Designing a minibinder against a bacterial cyclic nucleotide-binding domain-containing protein

The target was a bacterial cyclic nucleotide-binding domain-containing protein.

Target sequence: MNRLEMIGRFLSEGRNMMMNLDSECFCKRLKDELTFHFLRHKDIRTLSDFLGCRQVPAGEVLWKQGDACEYLAFIASGRVEVSKSTEFPGKNVIVGIYGAGSIVGELCLLKDQPRAVNVAALEATDLLILSKENFEQLMEQHPDVGARLLKGMLLTVSTRLDKAFERLTAVF

Starting minibinder sequence: MKKKIKKEELEKLAKEFGFSEKEVKEFLKLKDELGDVSAERMFEIMVARAKEAFDKAKTSKEKRRYATILINIVYKVEEIVAKQ

Backbone model:
């Protein structure tokens, strides 16, 4: 049984999850996530105590540039649009559209800064939420799990970087 | 980035990403050795350095620092692409 199947079974059968997690949301979404690549089966059970689940409809604004930064989100299904304000008031530039397997708001966990971008759901979207407080507790109580999660997050973010570099080289 | 990066630009970016003064000086020395290099090439070098430093880091604080640097680079590249 591979790691993703193990996550799915654990989440669907482990209905006594400690956080505000919906077992359906958790189970279906985690088995497809690349971000958890470096986590062992035991680590995933540990991590699940620190995650929440959130479902948002199409069009819902998750946050705006300048908002307080309290959590990051793993996208389990659906798509979000990321945009940034321009020098022209009222005109935003679309930075990217990110679907299942991606993360948004990761800087929130790493430095104490306001949100750098606007994020809104383009369609019905299921999210796994990691609050700043829960991340700090994870790093304190299970630093090996936290380090592996960070490495998985960087793998996911690095994939975004590779695609961005391809666009730069294609602009001729 | 097809255009060549200037030393002043590289210094500003490396500091903005969160590299230390020592690391910034190492990038500037490398730029001098390489001569005319693209911004893309220097971004790739900075990413590789930060990834290596993340793997070698022995404390949670240093791992988080290099993770932040990597994400700052990603956001900057995405911003540049979006403005094209």
């Amino acid at each position: 049984m591979n790691r993703l199947e193990m996550i799915g079974r654990f989440l669907s059968e482990g209905r006594n999850m400690m956080m505000n997690l919906d077992s359906e949301c958790f189970c279906k979404r985690l088995k497809d996530e690349l971000t958890f690549h470096f986590l062992r089966h035991k680590d995933i059970r540990t991590l699940s105590d620190f995650l929440g689940c959130r479902q948002v409809p199409a069009g819902e604004v998750l946050w705006k540039q300048g908002d307080a930064c309290e959590y990051l989100a793993f996208i389990a299904s659906g798509r979000v649009e990321v945009s940034k304000s321009t020098e022209f008031p009222g005109k935003n530039v679309i930075v990217g559209i990110y679907g299942a397997g991606s993360i948004v708001g990761e800087l929130c966990l790493l430095k104490d800064q306001p949100r750098a971008v606007n994020v809104a759901a383009l369609e019905a979207t299921d999210l796994l939420i990691l609050s700043k407080e829960n991340f700090e507790q994870l790093m304190e109580q299970h630093p090996d799990v936290g380090a592996r999660l960070l490495k998985g997050m960087l793998l996911t973010v690095s994939t975004r970087l590779d695609k961005a570099f391809e666009r730069l080289t294609a602009v001729f | 980035m097809k255009k060549k990066i200037k030393k002043e630009e590289l210094e500003k970016l490396a500091k903005e990403f969160g590299f230390s003064e020592k690391e910034v000086k190492e990038f500037l020395k490398l730029k001098d050795e390489l001569g005319d290099v693209s911004a893309e090439r220097m971004f790739e070098i900075m990413v590789a350095r930060a990834k290596e430093a993340f793997d070698k880091a022995k404390t949670s604080k240093e791992k988080r620092r290099y993770a932040t640097i990597l994400i700052n680079i990603v956001y900057k590249v995405e911003e540049i692409v979006a403005k094209q």

All the structures and binding effects described here were computed, and none was measured.

The first design carried the substitution F54→L. In the starting binder, the parent sequence at this stage, F54 sat on the third helix and rested against the target's helical residues L150, K151 and L154. The change was predicted to weaken binding. No reliable bound arrangement emerged, so one can only infer that leucine covered this patch less well than the aromatic ring.

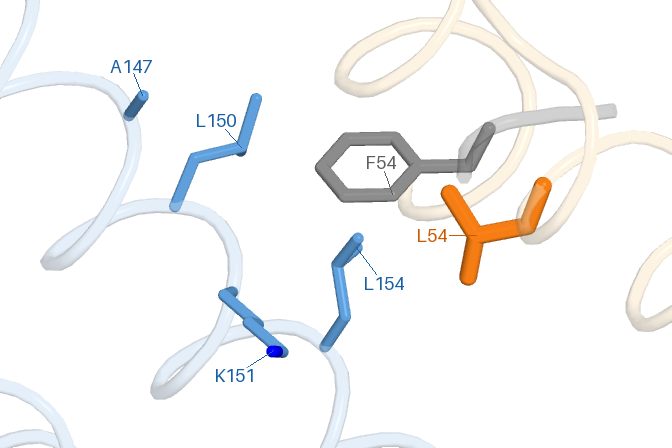
F54→L beside target A147, L150, K151 and L154, with the old side chain in gray, the new one in orange and the target's residues in blue. In every panel, a dashed line is a polar contact in that particular model; the text goes by what most predictions agree on, which may be fewer bonds.

The next design replaced the same ring with a flexible chain, F54→M. It was expected to be a weaker binder. Again the complex could not be modelled with confidence, hinting that being hydrophobic was not enough here.

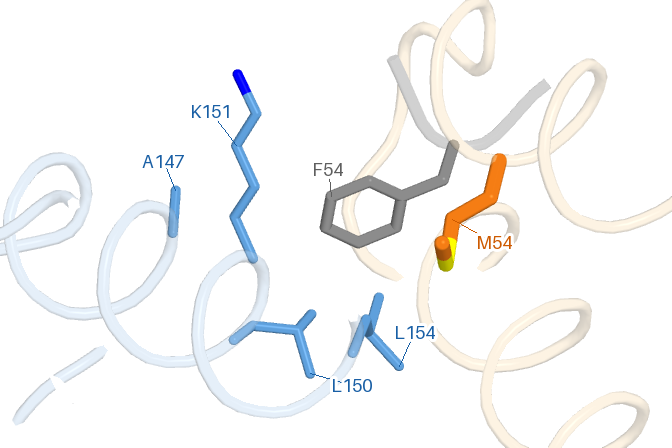
F54→M with target L150, K151 and L154.

On the binder's fourth helix came Y75→W. The tyrosine had lain against target E106 and L107 and hydrogen-bonded to E106. The substitution was predicted to be harmless, with no real gain, and was not kept. Tryptophan preserved the hydrogen bond and touched target V82, L107 and V117, so the site apparently had room for a larger ring without rewarding it.

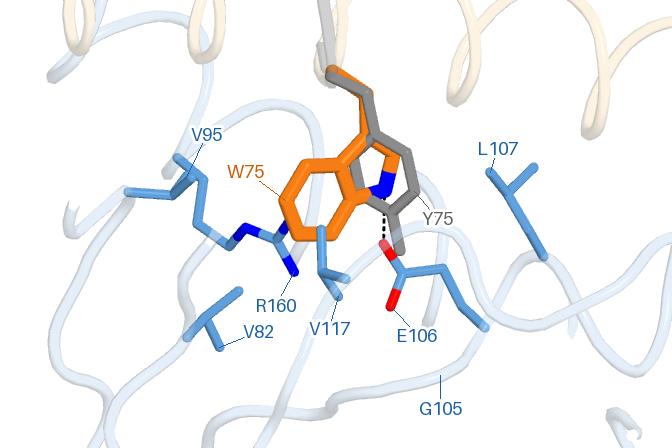
Y75→W among target V82, E106, L107 and V117.

Earlier on that helix, S60→M replaced a serine that only grazed target M139. This design was expected to be a much stronger binder and became the parent sequence. Methionine settled against target M139, P143, G146, A147 and L150. Its long, nonpolar side chain probably filled a hollow that serine had left empty.

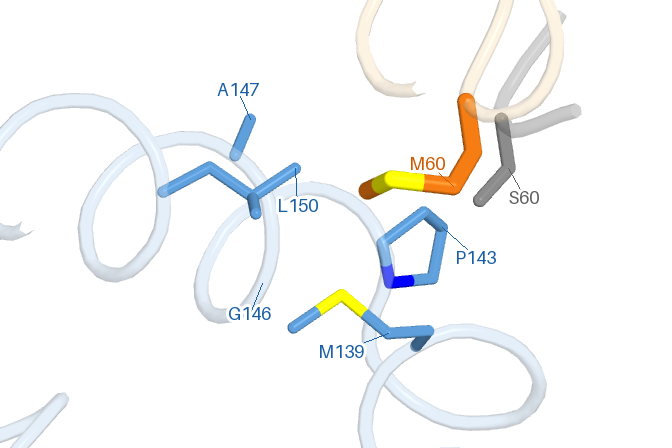
S60→M with target M139, P143, G146, A147 and L150.

One turn along, R64→L removed an arginine that formed a salt bridge with target E136. Predicted binding was about the same, and arginine stayed. Leucine lay against target F135 and L150, so new hydrophobic contact may have roughly paid for the lost charge pair.

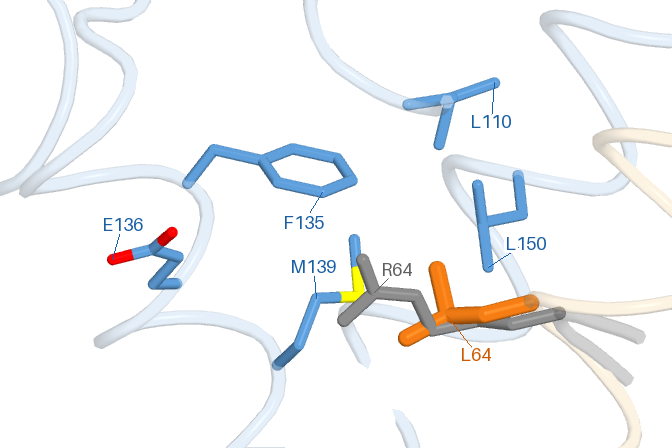
R64→L near target F135, E136 and L150.

The next design combined E40→N, M60→K and V77→F. Binder E40 had brushed target F165 and T169, M60 occupied its hollow, and V77 touched target A164, F165 and L168. Together these were predicted to weaken binding greatly. No dependable complex was obtained. A charge in the hollow or crowding at position 77 could have been responsible, but neither was tested alone.

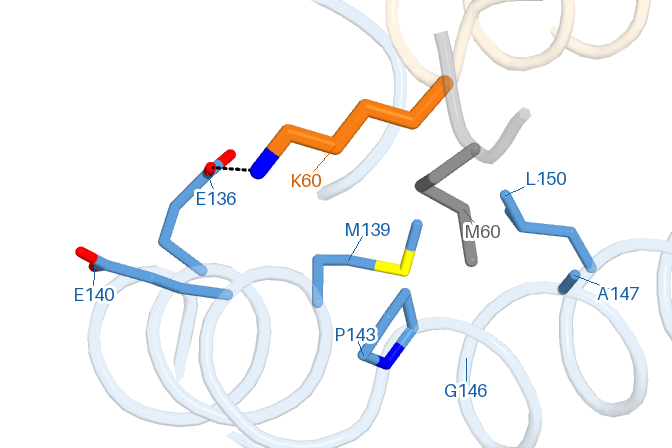
M60→K with target M139, P143, G146, A147 and L150.

Then F54→Y added a hydroxyl to the ring lying on target L150, K151 and L154. This was expected to hurt badly. Yet tyrosine retained all three partners and hydrogen-bonded to the target backbone at A147 and K151. The contacts did not explain the result, although partly burying a polar group might have carried a cost.

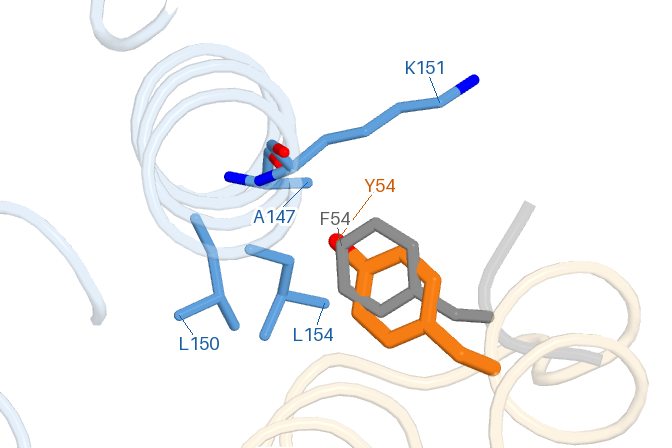
F54→Y beside target A147, L150, K151 and L154.

Another design brought together F43→M, K51→R, D55→G and V81→A. Binder F43 had touched target F165, K51 hydrogen-bonded to target S158, D55 skimmed target K151, and V81 met target R167 and L168. The combination was predicted to be very harmful. Most of those contacts survived, though G55 had no stable partner and binder K63 left target A147. Smaller side chains may have packed less snugly, and glycine may have loosened the third helix.

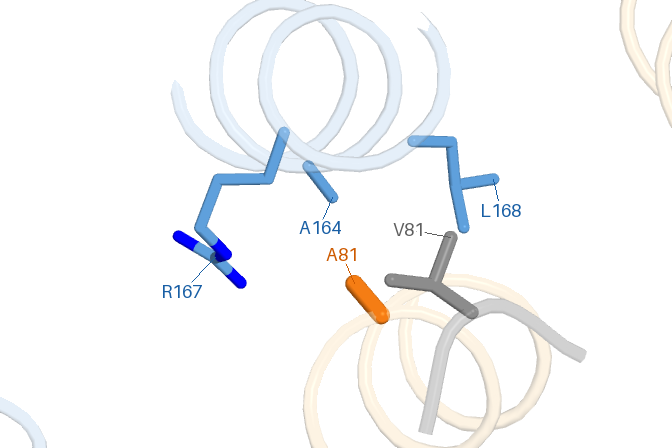
V81→A with target A164, R167 and L168.

Back on the fourth helix, N72→Q lengthened a side chain that hydrogen-bonded to target K111. It was predicted to strengthen binding greatly, and the design became the parent sequence. Glutamine kept the hydrogen bond and also lay against K111 and target L107, while binder Y75 and E78 gained packing against target R160. The extra methylene probably let the amide reach its partner while covering more nonpolar surface.

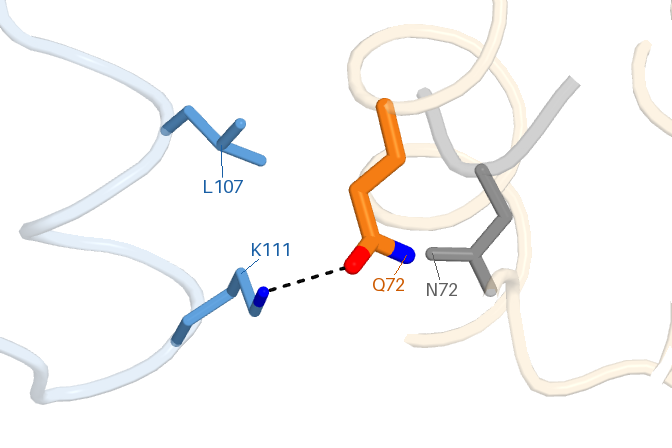
N72→Q with target L107 and K111.

With Q72 in place, R64→L again removed the salt bridge to target E136. This time it was expected to hurt. Leucine found target F135 and L150 as before, but binder E78 lost a hydrogen bond to target Y98, and binder E79 lost packing on target K84. The effect of this exchange seemed to depend on how the rest of the helix sat.

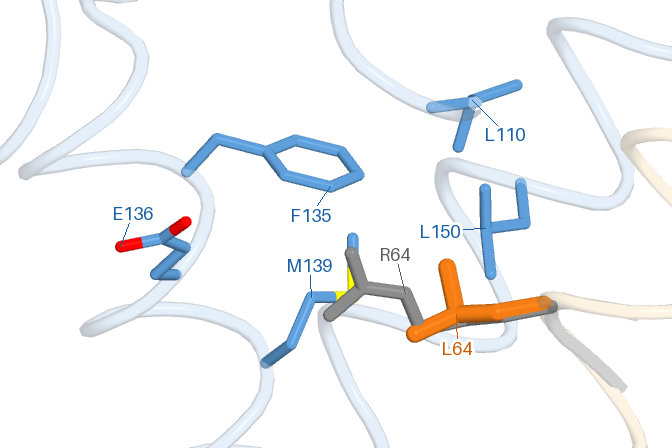
R64→L among target L110, F135, E136, M139 and L150.

The following design carried M1→I, F43→Y, D55→E and K63→R. Binder M1 and D55 had lightly touched target F172 and K151, respectively, while F43 rested on target F165 and K63 on target A147. It was expected to be a much weaker binder. R63 and E55 kept their partners and I1 grazed F165, but Y43 made no lasting contact. That lost ring contact was a plausible cause, though it was not isolated.

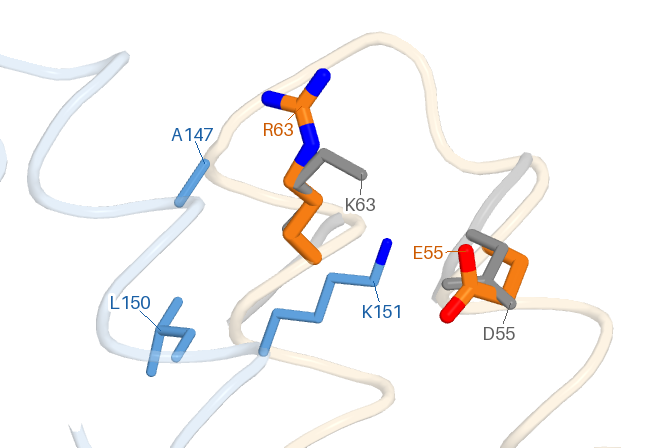
K63→R and D55→E near target A147, L150 and K151.

Next, F54→W enlarged the ring that covered target L150, K151 and L154. The substitution was predicted to weaken binding severely. Tryptophan held K151 and L154 but lost L150, and binder E78 no longer packed against target R160. The bulkier ring probably could not sit where phenylalanine had.

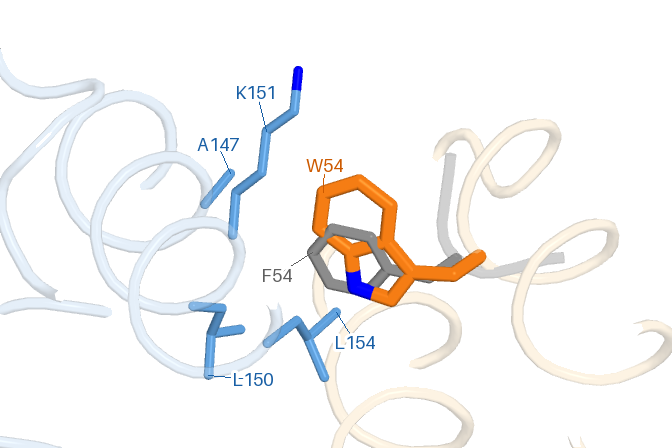
F54→W with target L150, K151 and L154.

A design on the fourth helix then joined R64→L, Y75→H and E79→I. Binder R64 and E79 had formed salt bridges with target E136 and K84, respectively, and Y75 had touched target E106, L107 and R160, hydrogen-bonding to the two charged ones. The trio was expected to help, and all three entered the parent sequence. L64 met target F135 and L150, H75 retained only L107, I79 lay along K84, and binder A82 reached target V93. Nonpolar packing may have outweighed the lost polar bonds. Since R64→L had never helped alone, the gain presumably needed at least one of the other substitutions.

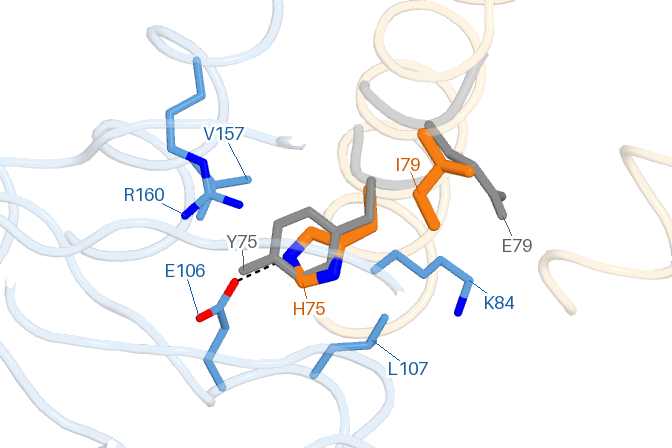
Y75→H and E79→I with target K84, E106, L107 and R160.

On the binder's second helix, F27→L changed a residue with no persistent target contact. It was predicted to be harmless and was not carried forward. Leucine also stayed clear of the target, which likely explained the lack of effect.

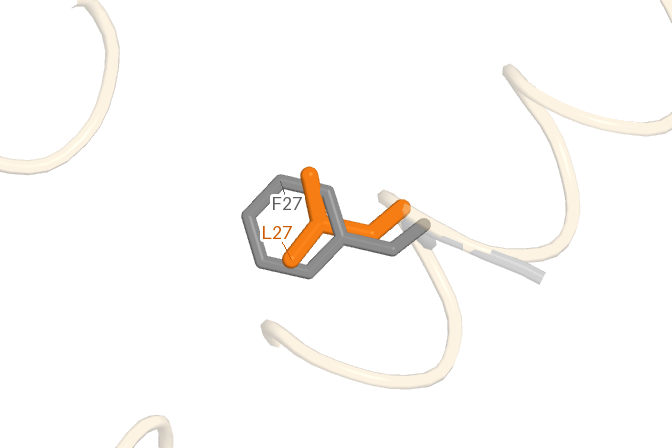
F27→L, with no target residue close enough to be drawn.

The substitution F54→M then returned in the updated parent sequence, where the ring still lay on target L150, K151 and L154. It was predicted to be very harmful. Methionine reached K151 and L154 but missed L150, as tryptophan had, suggesting again that the patch suited phenylalanine's particular shape.

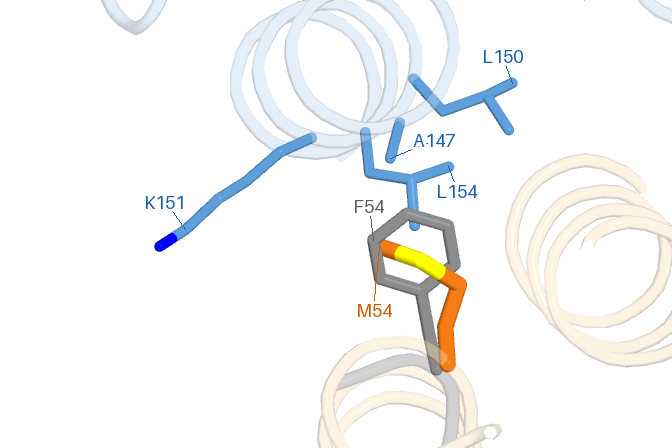
F54→M beside target A147, L150, K151 and L154.

The next design combined E40→Q, F43→R, E44→D and E78→K. The first three binder residues had all leaned on target F165, while E78 hydrogen-bonded to target Y98 and formed a salt bridge with target R160. This was expected to be a far weaker binder. Its placement on the target was uncertain. Facing R160 with a positive charge, or disturbing the group around F165, could each have contributed.

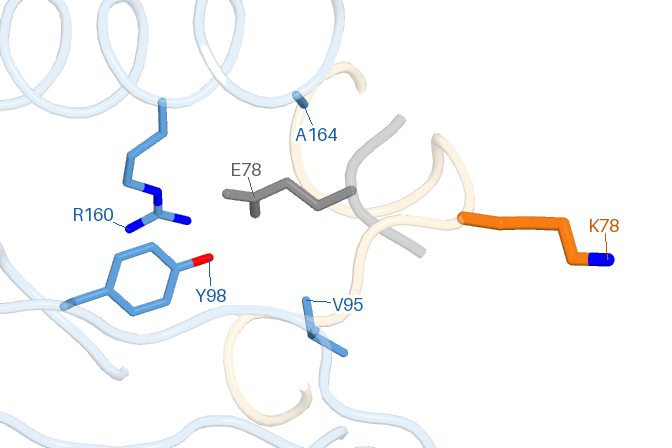
E78→K laid onto the parent sequence's pose, with target V95, Y98, R160 and A164.

Then came F54→N, D55→E and E78→V, altering the ring on target L150, K151 and L154, the light contact with K151, and the bonds to target Y98 and R160. The set was predicted to weaken binding sharply. N54 only skimmed L150 and L154, E55 had no regular partner, and V78 traded its polar bonds for contact with target V95. Losing F54 might have sufficed, given the single substitutions there, but the blame could not be divided.

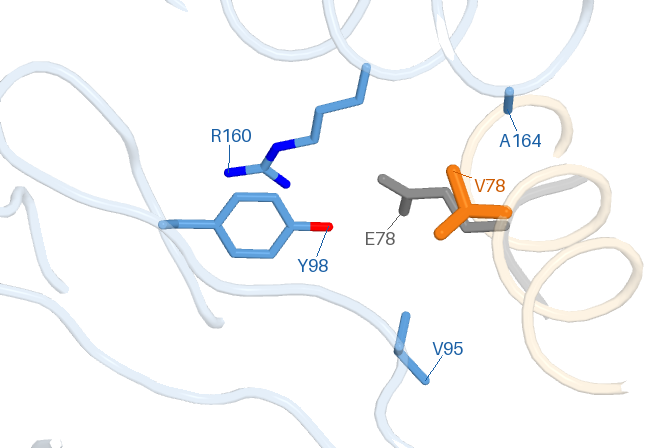
E78→V with target V95, Y98 and R160.

Another design carried E40→T, K51→M, I71→V and V77→G. Binder E40 had touched target F165, and K51 by then had no stable partner. Binder I71 met target E106, L107, L154 and V157, and V77 met target L161 and F165. These substitutions were predicted to strengthen binding, and all were kept. T40 stayed on F165, V71 touched E106, L107 and target L110, and G77 only brushed L161. M51 spread across target K151, L154 and L155, while binder D55 gained a salt bridge to K151. That added coverage may have outweighed the lost packing and the approach of binder E44 to the like-charged target D162, though no substitution could be credited individually.

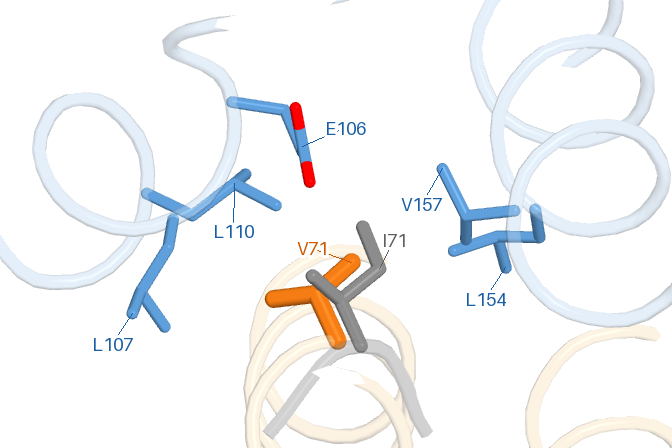
I71→V among target E106, L107, L110, L154 and V157.

That design was the best overall. It had a confidently modelled interface and was expected to be a much stronger binder than the starting sequence.

Final sequence: MKKKIKKEELEKLAKEFGFSEKEVKEFLKLKDELGDVSATRMFEIMVARAMEAFDKAKTMKEKLRYATILVQIVHKGEIIVAKQ

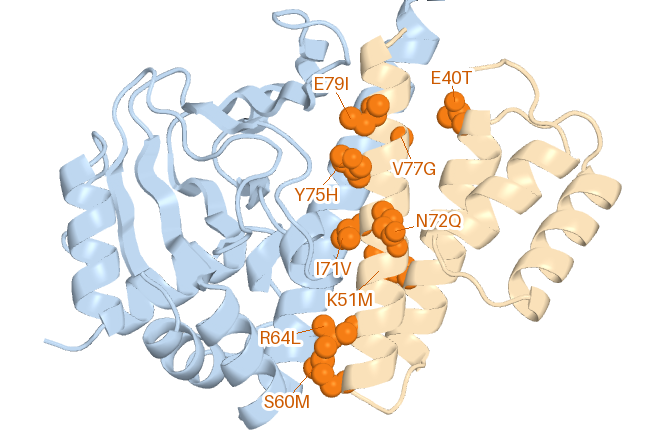
The whole final complex, with the target in pale blue, the binder in pale orange and the side chains that differ from the start as orange spheres.

Taken together, the predictions favored a binder whose third and fourth helices covered the target's nonpolar helical surface with well-fitted side chains. The clearest preferences were phenylalanine at binder position 54, against target L150, K151 and L154; methionine at 60, in the hollow between target M139 and L150; and glutamine at 72, hydrogen-bonding to target K111 and lying along it.

Evidence from combined substitutions was less direct. It favored nonpolar side chains at binder positions 51, 64 and 79, and retaining F43 against target F165 and the acidic E78 beside target Y98 and R160. Position 75 tolerated different rings, and small residues at 71 and 77 were accepted in combination. The predictions argued most firmly against replacing F54, even with a close relative. They also cautioned against positive charges at binder positions 43, 60 and 78, although each of those was seen only alongside other substitutions.